Talk: A Nanobody on a Small Bacterial Protein, One Change at a Time

The target was a group-specific protein from the Bacillus cereus group, and the chain shown may be one domain of it.

Target sequence: MNSFKVFIALKDGKYLEVEENMIKLNREQYFSCLSNSLITESFINVGHLFICVDEIQSIQVFSTGGTVENDNL

The site combined a helical face (Glu28, Gln29, Ser32, Cys33, Asn36, Ser37), strands (Glu20, Met22 and Phe43 to Val46) and loops carrying Lys24, Leu25, Asn26, Glu41 and Gly47. It was therefore mostly polar, with charges of both signs and a few greasy spots.

The binder was a nanobody, a single antibody domain that reaches its target mainly through three loops, CDR1 to CDR3.

Starting binder sequence: QVKLQQSGGGLVQPGGSLRLSCAASESVSGLYLMGWYRQAPGNQRELVATILVTGVINYADSVKGRFTISRDNAKNTVYLQMNNLEPGDTAVYYCNLAVYGGLRPTNDYWGQGTQVTVSS

A model of the two together, with the target as the first chain:
């Protein structure tokens, strides 16, 4: 299971930071699902947020925890 | 309603190879993740390899460089090529298909499992 920190810039200039926890996907798979959802959905769930896709300017996804050697075991 | 038909597996000596297959009974629309998990006696089920419908792959560190996952879109089938098998790879291998609604799994399907035994 993986954890990510997701940074969301909104078109109105606000900036959101949310954590995703207990995710089966690795970072690359998560980003692939996110990218597809931004094309196919009107709203997305990220962490505990439910966000209108039209309000999003950009998204960044980072692995959390500082080191990567312990996330795959 | 989606059923997963597993095939392959068996008994092999250390250093040997096996190929697993998992066919979905029907096409799955949208985002989905397919792959294998394995469970040895007394252990929790662990990820081995997964592939997203977009083609993005995840391997457990313990199998990187030895196992290869691939997908045949026309057949709704994924394959796991397992090379240079070790006794530690002995487990029941379960195929999994997880359907995603956005970033959240909505449906989760499991095959019945196939035994892989690596023994001299």

Residues are numbered sequentially along each chain. Structures and rankings alike were computed by a prediction model; nothing here was measured at the bench. Each mutant was compared with the baseline, the best design up to that point, and replaced it only by ranking better.

1. The first mutant carried N58I, in CDR2, and ranked far worse than the baseline. Binder Asn58 had rested against target Asn26; the model could not place Ile58 with confidence. A likely reason is polarity: isoleucine cannot hydrogen-bond, and its neighbor here was a polar residue. The baseline stayed as it was.

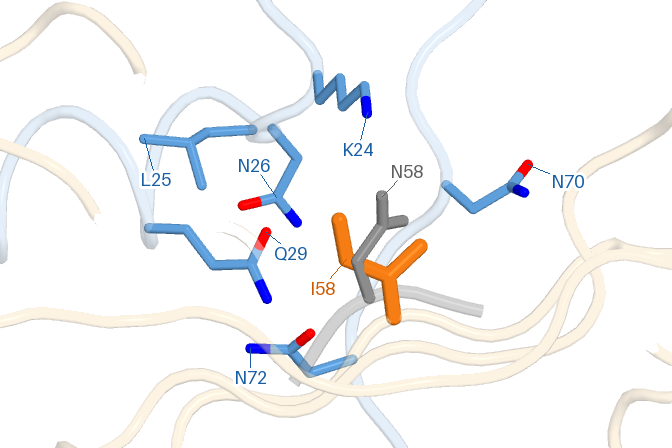
N58I in close-up, with the old side chain gray, the new one orange and target residues, including Asn26 and Gln29, blue. These views use one predicted model apiece and draw its polar contacts as dashes; only those that persist from model to model count as bonds in the text.

2. The next change, L103Y, sat in CDR3 and was predicted to be strongly deleterious. Leu103 had nestled against target Tyr30, Cys33 and Leu34. Tyr103 kept Tyr30 and Leu34, lost Cys33, and reached Glu20 and Val46. Elsewhere, the backbone of binder Thr50 lost its hydrogen bond to Gln29. More contacts did not mean a better rank, perhaps because the larger ring fitted poorly. The baseline was unchanged.

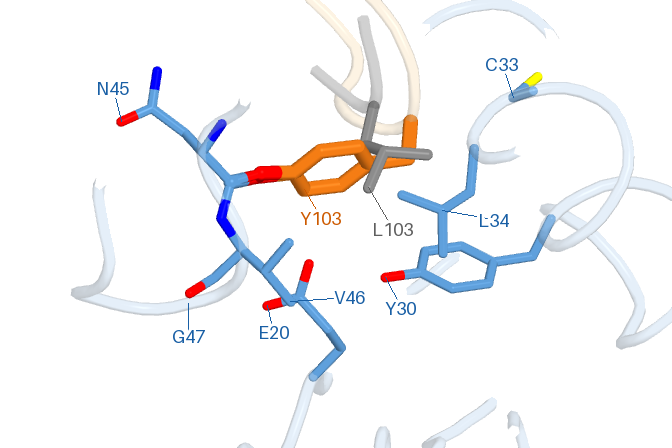
L103Y in close-up, with target residues including Glu20, Tyr30, Cys33, Leu34 and Val46.

3. L31I, in CDR1, was predicted to be about neutral. Leu31 had touched target Cys33 and Asn36, and Ile31 kept only Asn36. The Thr50 backbone bond to Gln29 disappeared here too, with little predicted cost. The swap exchanged one greasy side chain for another of the same size, which may be why so little happened. With no gain, the change was not carried forward.

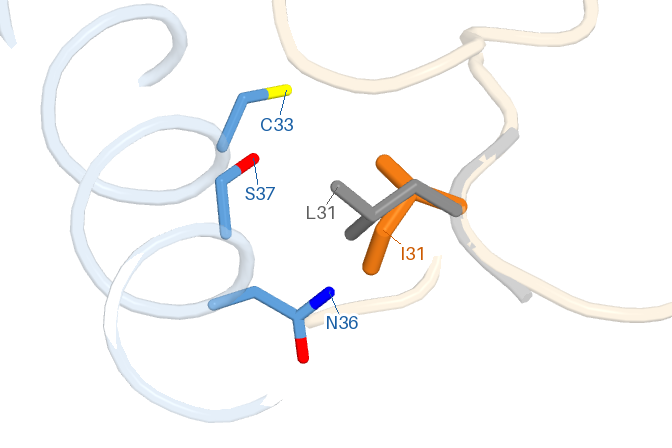
L31I in close-up, with target residues Cys33, Asn36 and Ser37.

4. With L103G, the predicted effect was positive. Glycine gave up the leucine's contacts with Tyr30, Cys33 and Leu34, and lay only loosely near Met22, Ser37 and Asn45. Next door, the backbone of binder Gly102 now hydrogen-bonded with Asn45, including a backbone-to-backbone bond, and Arg104 came to lie against Asn45. Losing the side chain's bulk may have let the loop settle closer to the strand. The Thr50 backbone bond was lost again, so that loss alone did not decide rank. This mutant became the baseline.

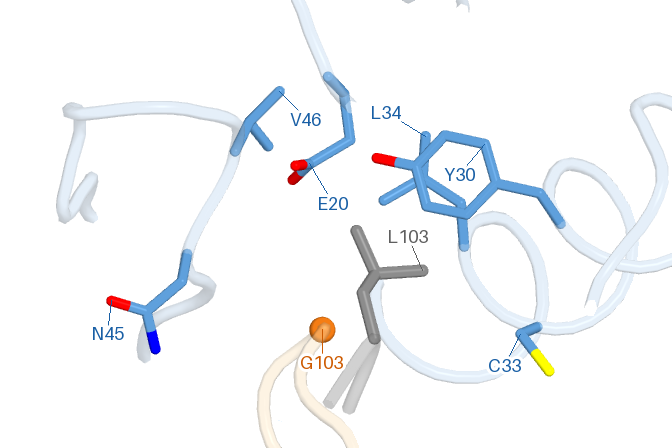
L103G in close-up, with target residues including Tyr30, Cys33, Leu34 and Asn45.

5. G102A, one position earlier in CDR3, ranked better. The backbone of Gly102 had bonded to target Glu41 and Asn45. Ala102 kept the Asn45 bonds and traded the Glu41 bond for contact through its small side chain. Binder Leu52 also gained Ser32, and Tyr100 gained Cys33. Alanine was probably small enough to add contact while sparing the pairing with Asn45. It was carried forward, so the baseline now held Ala102 and Gly103.

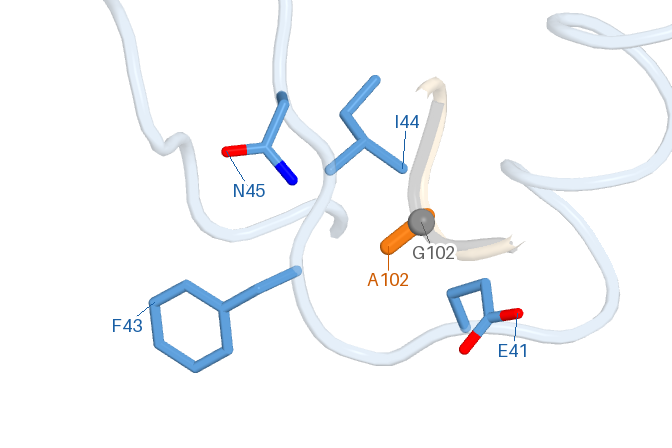
G102A in close-up, with target residues Glu41, Phe43, Ile44 and Asn45.

6. Y100F, also in CDR3, was predicted to be very harmful, though it removed only a hydroxyl group. Tyr100 had touched target Leu25 and Cys33; Phe100 kept Leu25 alone. Binder Ala98 gained Lys24, but framework Tyr37 lost Lys24 and Leu73, and framework Arg45 lost Leu73. No hydrogen bond from Tyr100 had been seen, so the contacts only partly explain so large a drop. The baseline kept its tyrosine.

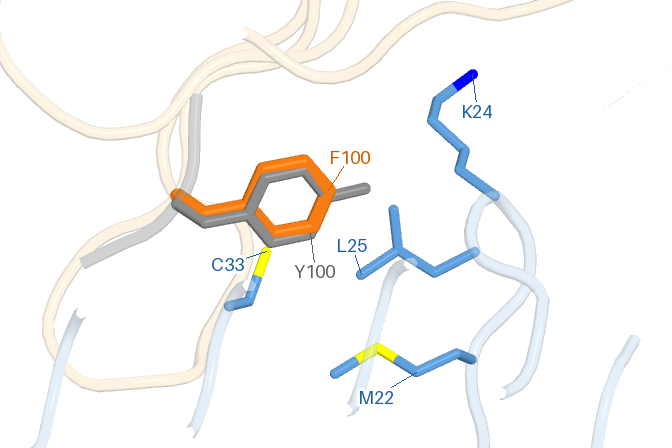
Y100F in close-up, with target residues Met22, Lys24, Leu25 and Cys33.

7. Position 58 came up again with N58T, and the mutant ranked worse. By now Asn58 both hydrogen-bonded to target Asn26 and rested against it. Thr58 kept the bond and added one to Gln29, but lost the packing. On a count of hydrogen bonds it should have done well, so the contacts do not really explain the result. Asn58 remained.

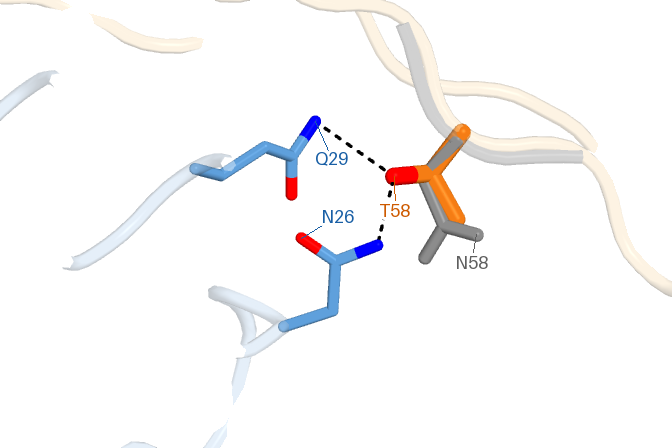
N58T in close-up, with target residues Asn26 and Gln29.

8. Two changes arrived together, Y100F and A102I, and the pair ranked far worse. Phe100 again lost Cys33. Ile102 lost its contact with Glu41 and both hydrogen bonds to Asn45, and was left only grazing that residue. Since Y100F had already been very harmful by itself, this mutant cannot say how much A102I added. Neither was kept.

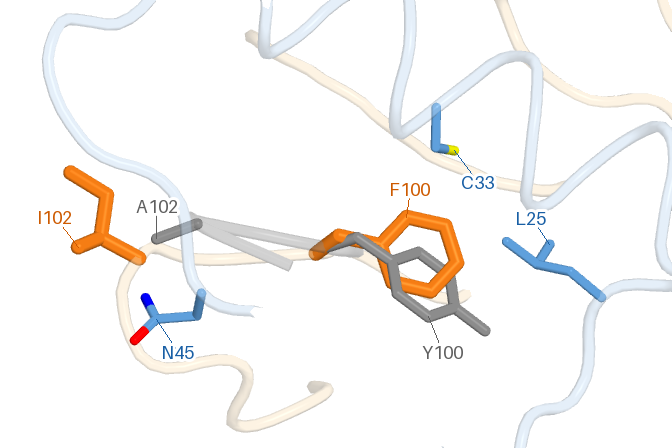
A102I and Y100F in close-up, the old binder laid onto the new pose, with target residues Leu25, Cys33 and Asn45.

9. D108Y, late in CDR3, was predicted to be strongly deleterious. Asp108 had formed a salt bridge with target Lys24, and the model found no reliable position for Tyr108. The likely loss was charge: tyrosine has no negative charge to offer a lysine. The baseline held.

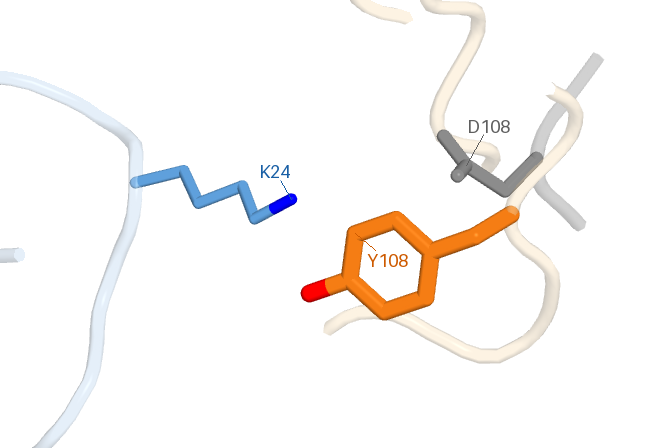
D108Y in close-up, with target residue Lys24.

10. G103S put a small polar side chain where glycine had been, and it ranked far worse. Ser103 did gain a hydrogen bond to the backbone of target Asn45. Meanwhile, binder Tyr37 lost Lys24 and Leu52 lost Ser32. Even a little bulk may have been unwelcome at this spot, although those modest losses hardly account for the size of the drop. Gly103 stayed.

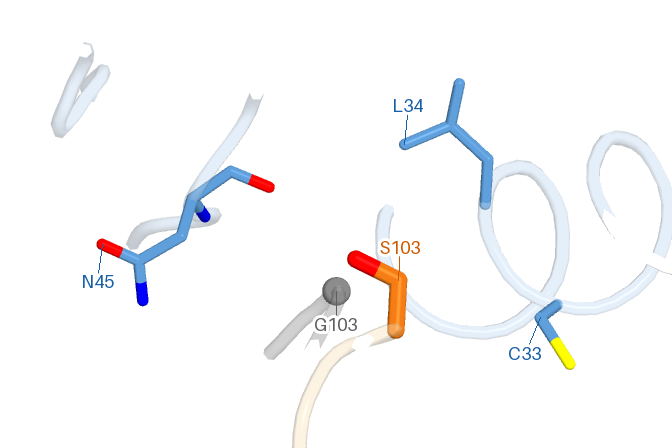
G103S in close-up, with target residues Cys33, Leu34 and Asn45.

11. For D108M, the predicted effect was strongly negative. The salt bridge with target Lys24 went, and Met108 had no dependable placement. Methionine differs from tyrosine in shape but is equally uncharged, which again suggests that the negative charge mattered. Asp108 was retained.

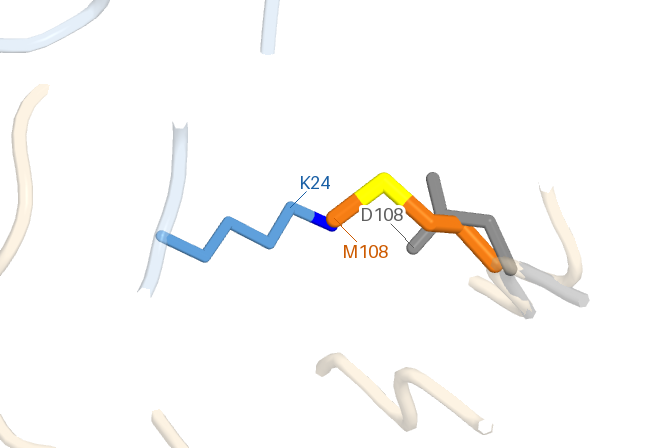
D108M in close-up, the variant laid onto the earlier pose, with target residue Lys24.

12. The next mutant paired T54H, in CDR2, with R104Y, in CDR3, and ranked far worse. Thr54 had hydrogen-bonded to target Ser32. Arg104 had formed a salt bridge with Glu20, lain against Asn45 and bonded to the backbone of Gly47. Neither new side chain was placed confidently. Losing the arginine's positive charge beside Glu20 is a plausible cause, but the pair does not separate the two effects. Both were dropped.

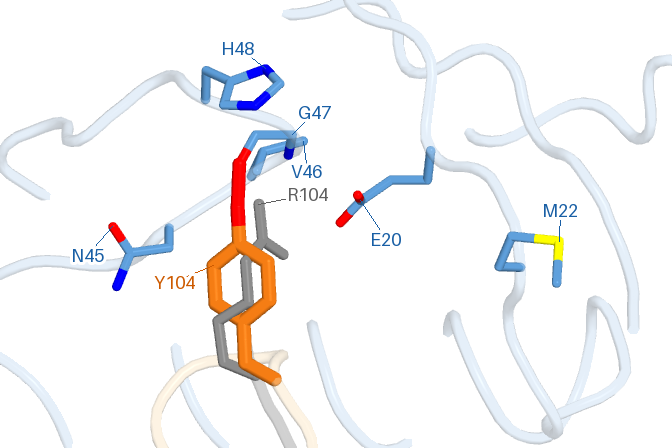
R104Y in close-up, with target residues including Glu20, Asn45 and Gly47.

13. A102W was predicted to be very harmful. Ala102 had touched target Glu41 and held Asn45 through its backbone; Trp102 lost all of that except a light brush with Asn45. Binder Leu33 and Tyr37 both lost Lys24, and Tyr37 lost Leu73 as well. The side chain was probably too big for the loop to stay close to the strand. Ala102 stayed in the baseline.

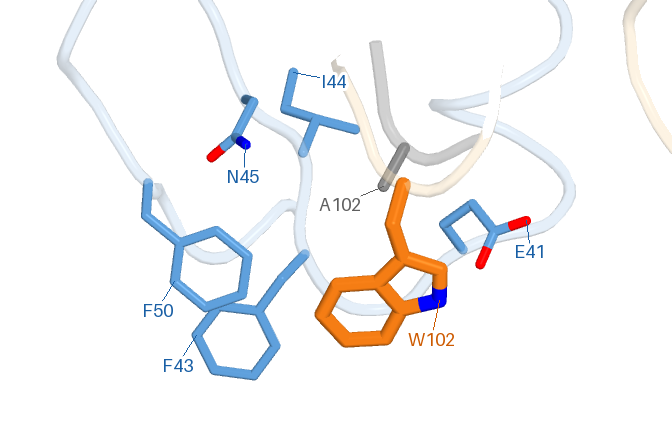
A102W in close-up, with target residues including Glu41, Phe43 and Asn45.

14. R104T, this time alone, ranked far worse. Thr104 lost the salt bridge with target Glu20, the contact with Asn45 and the bond to the Gly47 backbone, keeping only faint contact with Glu20 and Ile23. The whole predicted pose shifted, and Tyr37, Arg45 and Leu52 each lost a contact. Threonine is shorter and uncharged, so it could not replace the arginine's charge pairing. Arg104 was kept.

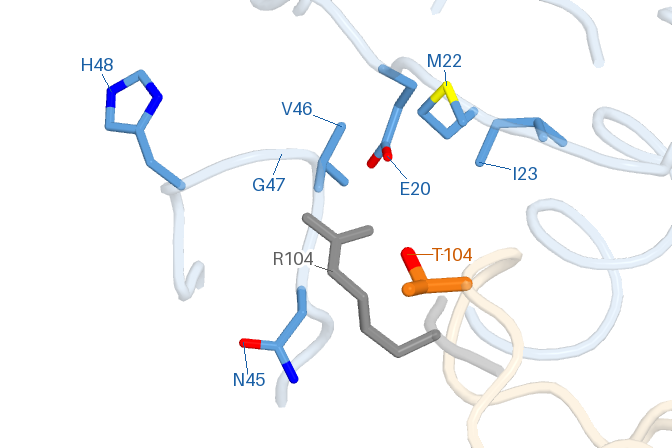
R104T in close-up, with target residues including Glu20, Ile23, Asn45 and Gly47.

15. A98P, near the start of CDR3, was predicted to be strongly deleterious. Ala98 had made only slight contact with target Lys24, so little direct contact was at stake, and Pro98 was not confidently placed. Proline is rigid and may have disturbed the loop's shape, though the contacts cannot confirm it. The baseline was unchanged.

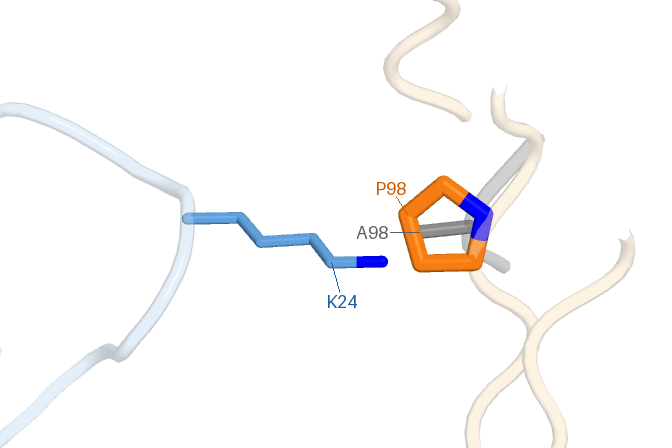
A98P in close-up, the variant laid onto the earlier pose, with target residue Lys24.

16. L31M and A102N were made together, and this mutant ranked better. Met31 touched the same target residues as Leu31, Cys33 and Asn36. Asn102 kept the backbone bonds to Asn45, while its side chain added hydrogen bonds to Glu41 and to the backbone of Phe43. Arg104 gained a bond to the Asn45 backbone, and Leu52 lost Ser32. The new contacts clustered around Asn102, whose polar side chain suited this edge, but the two changes were never tested apart. Both entered the baseline.

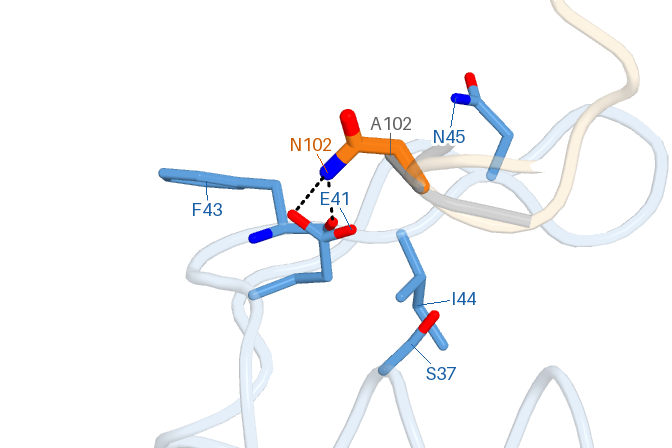
A102N in close-up, with target residues including Glu41, Phe43 and Asn45.

17. L52Y, in CDR2, ranked far worse. Leu52 had sat against target Gln29 and Cys33, and the model could not settle Tyr52 there. A larger, more polar ring probably did not fit the space that leucine had filled. The baseline kept Leu52.

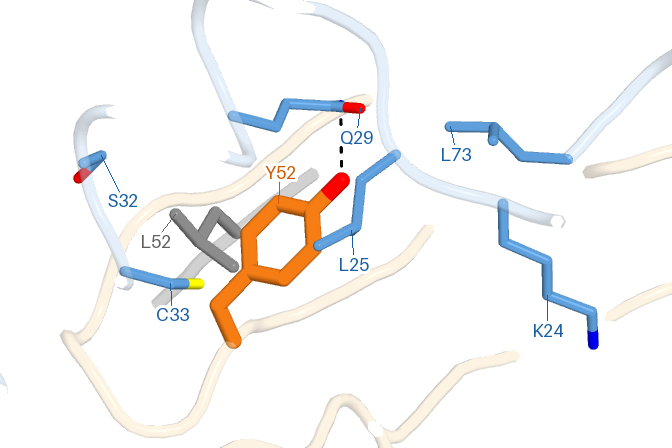
L52Y in close-up, with target residues including Gln29, Ser32 and Cys33.

The best design was therefore the mutant from paragraph 16, which differed from the start by L31M, G102N and L103G. It ranked far better than the starting binder, and its interface was predicted with confidence.

Final binder sequence: QVKLQQSGGGLVQPGGSLRLSCAASESVSGMYLMGWYRQAPGNQRELVATILVTGVINYADSVKGRFTISRDNAKNTVYLQMNNLEPGDTAVYYCNLAVYGNGRPTNDYWGQGTQVTVSS

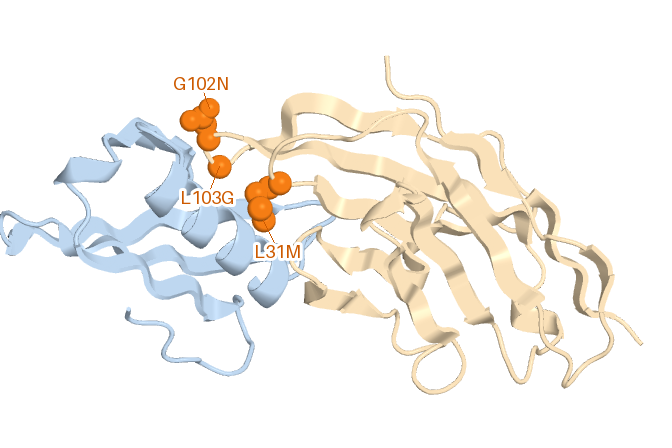
The whole final complex, target pale blue and binder pale orange, with the side chains that differ from the start as orange spheres.

So what did this target want from a binder? The predictions favored charge pairing at two CDR3 positions: a negative side chain at 108 for Lys24, and arginine at 104 for Glu20 and the backbones of Asn45 and Gly47. Both uncharged replacements at 108 ranked far worse, as did threonine at 104.

Between those charges, the loop did best lying close to the strand at Asn45. Position 103 favored glycine: leucine ranked lower, and tyrosine and serine each fell far below their baselines. Position 102 favored a small or polar side chain that left the backbone bonds to Asn45 intact. Alanine improved on glycine, and asparagine came with a further gain, shared with L31M. Tryptophan there was very harmful, and isoleucine failed in company with Y100F.

Toward the helix, the predictions favored leucine at 52 against Gln29 and Cys33, tyrosine rather than phenylalanine at 100, and asparagine at 58 beside Asn26. Position 31 looked tolerant of greasy side chains. Thr54 remains an open question, since it was changed only alongside Arg104.

The things to avoid were bulk at 102 and 103, loss of charge at 104 and 108, and proline at 98. Counting contacts was not a safe guide either: L103Y, N58T and G103S all gained some and still ranked lower.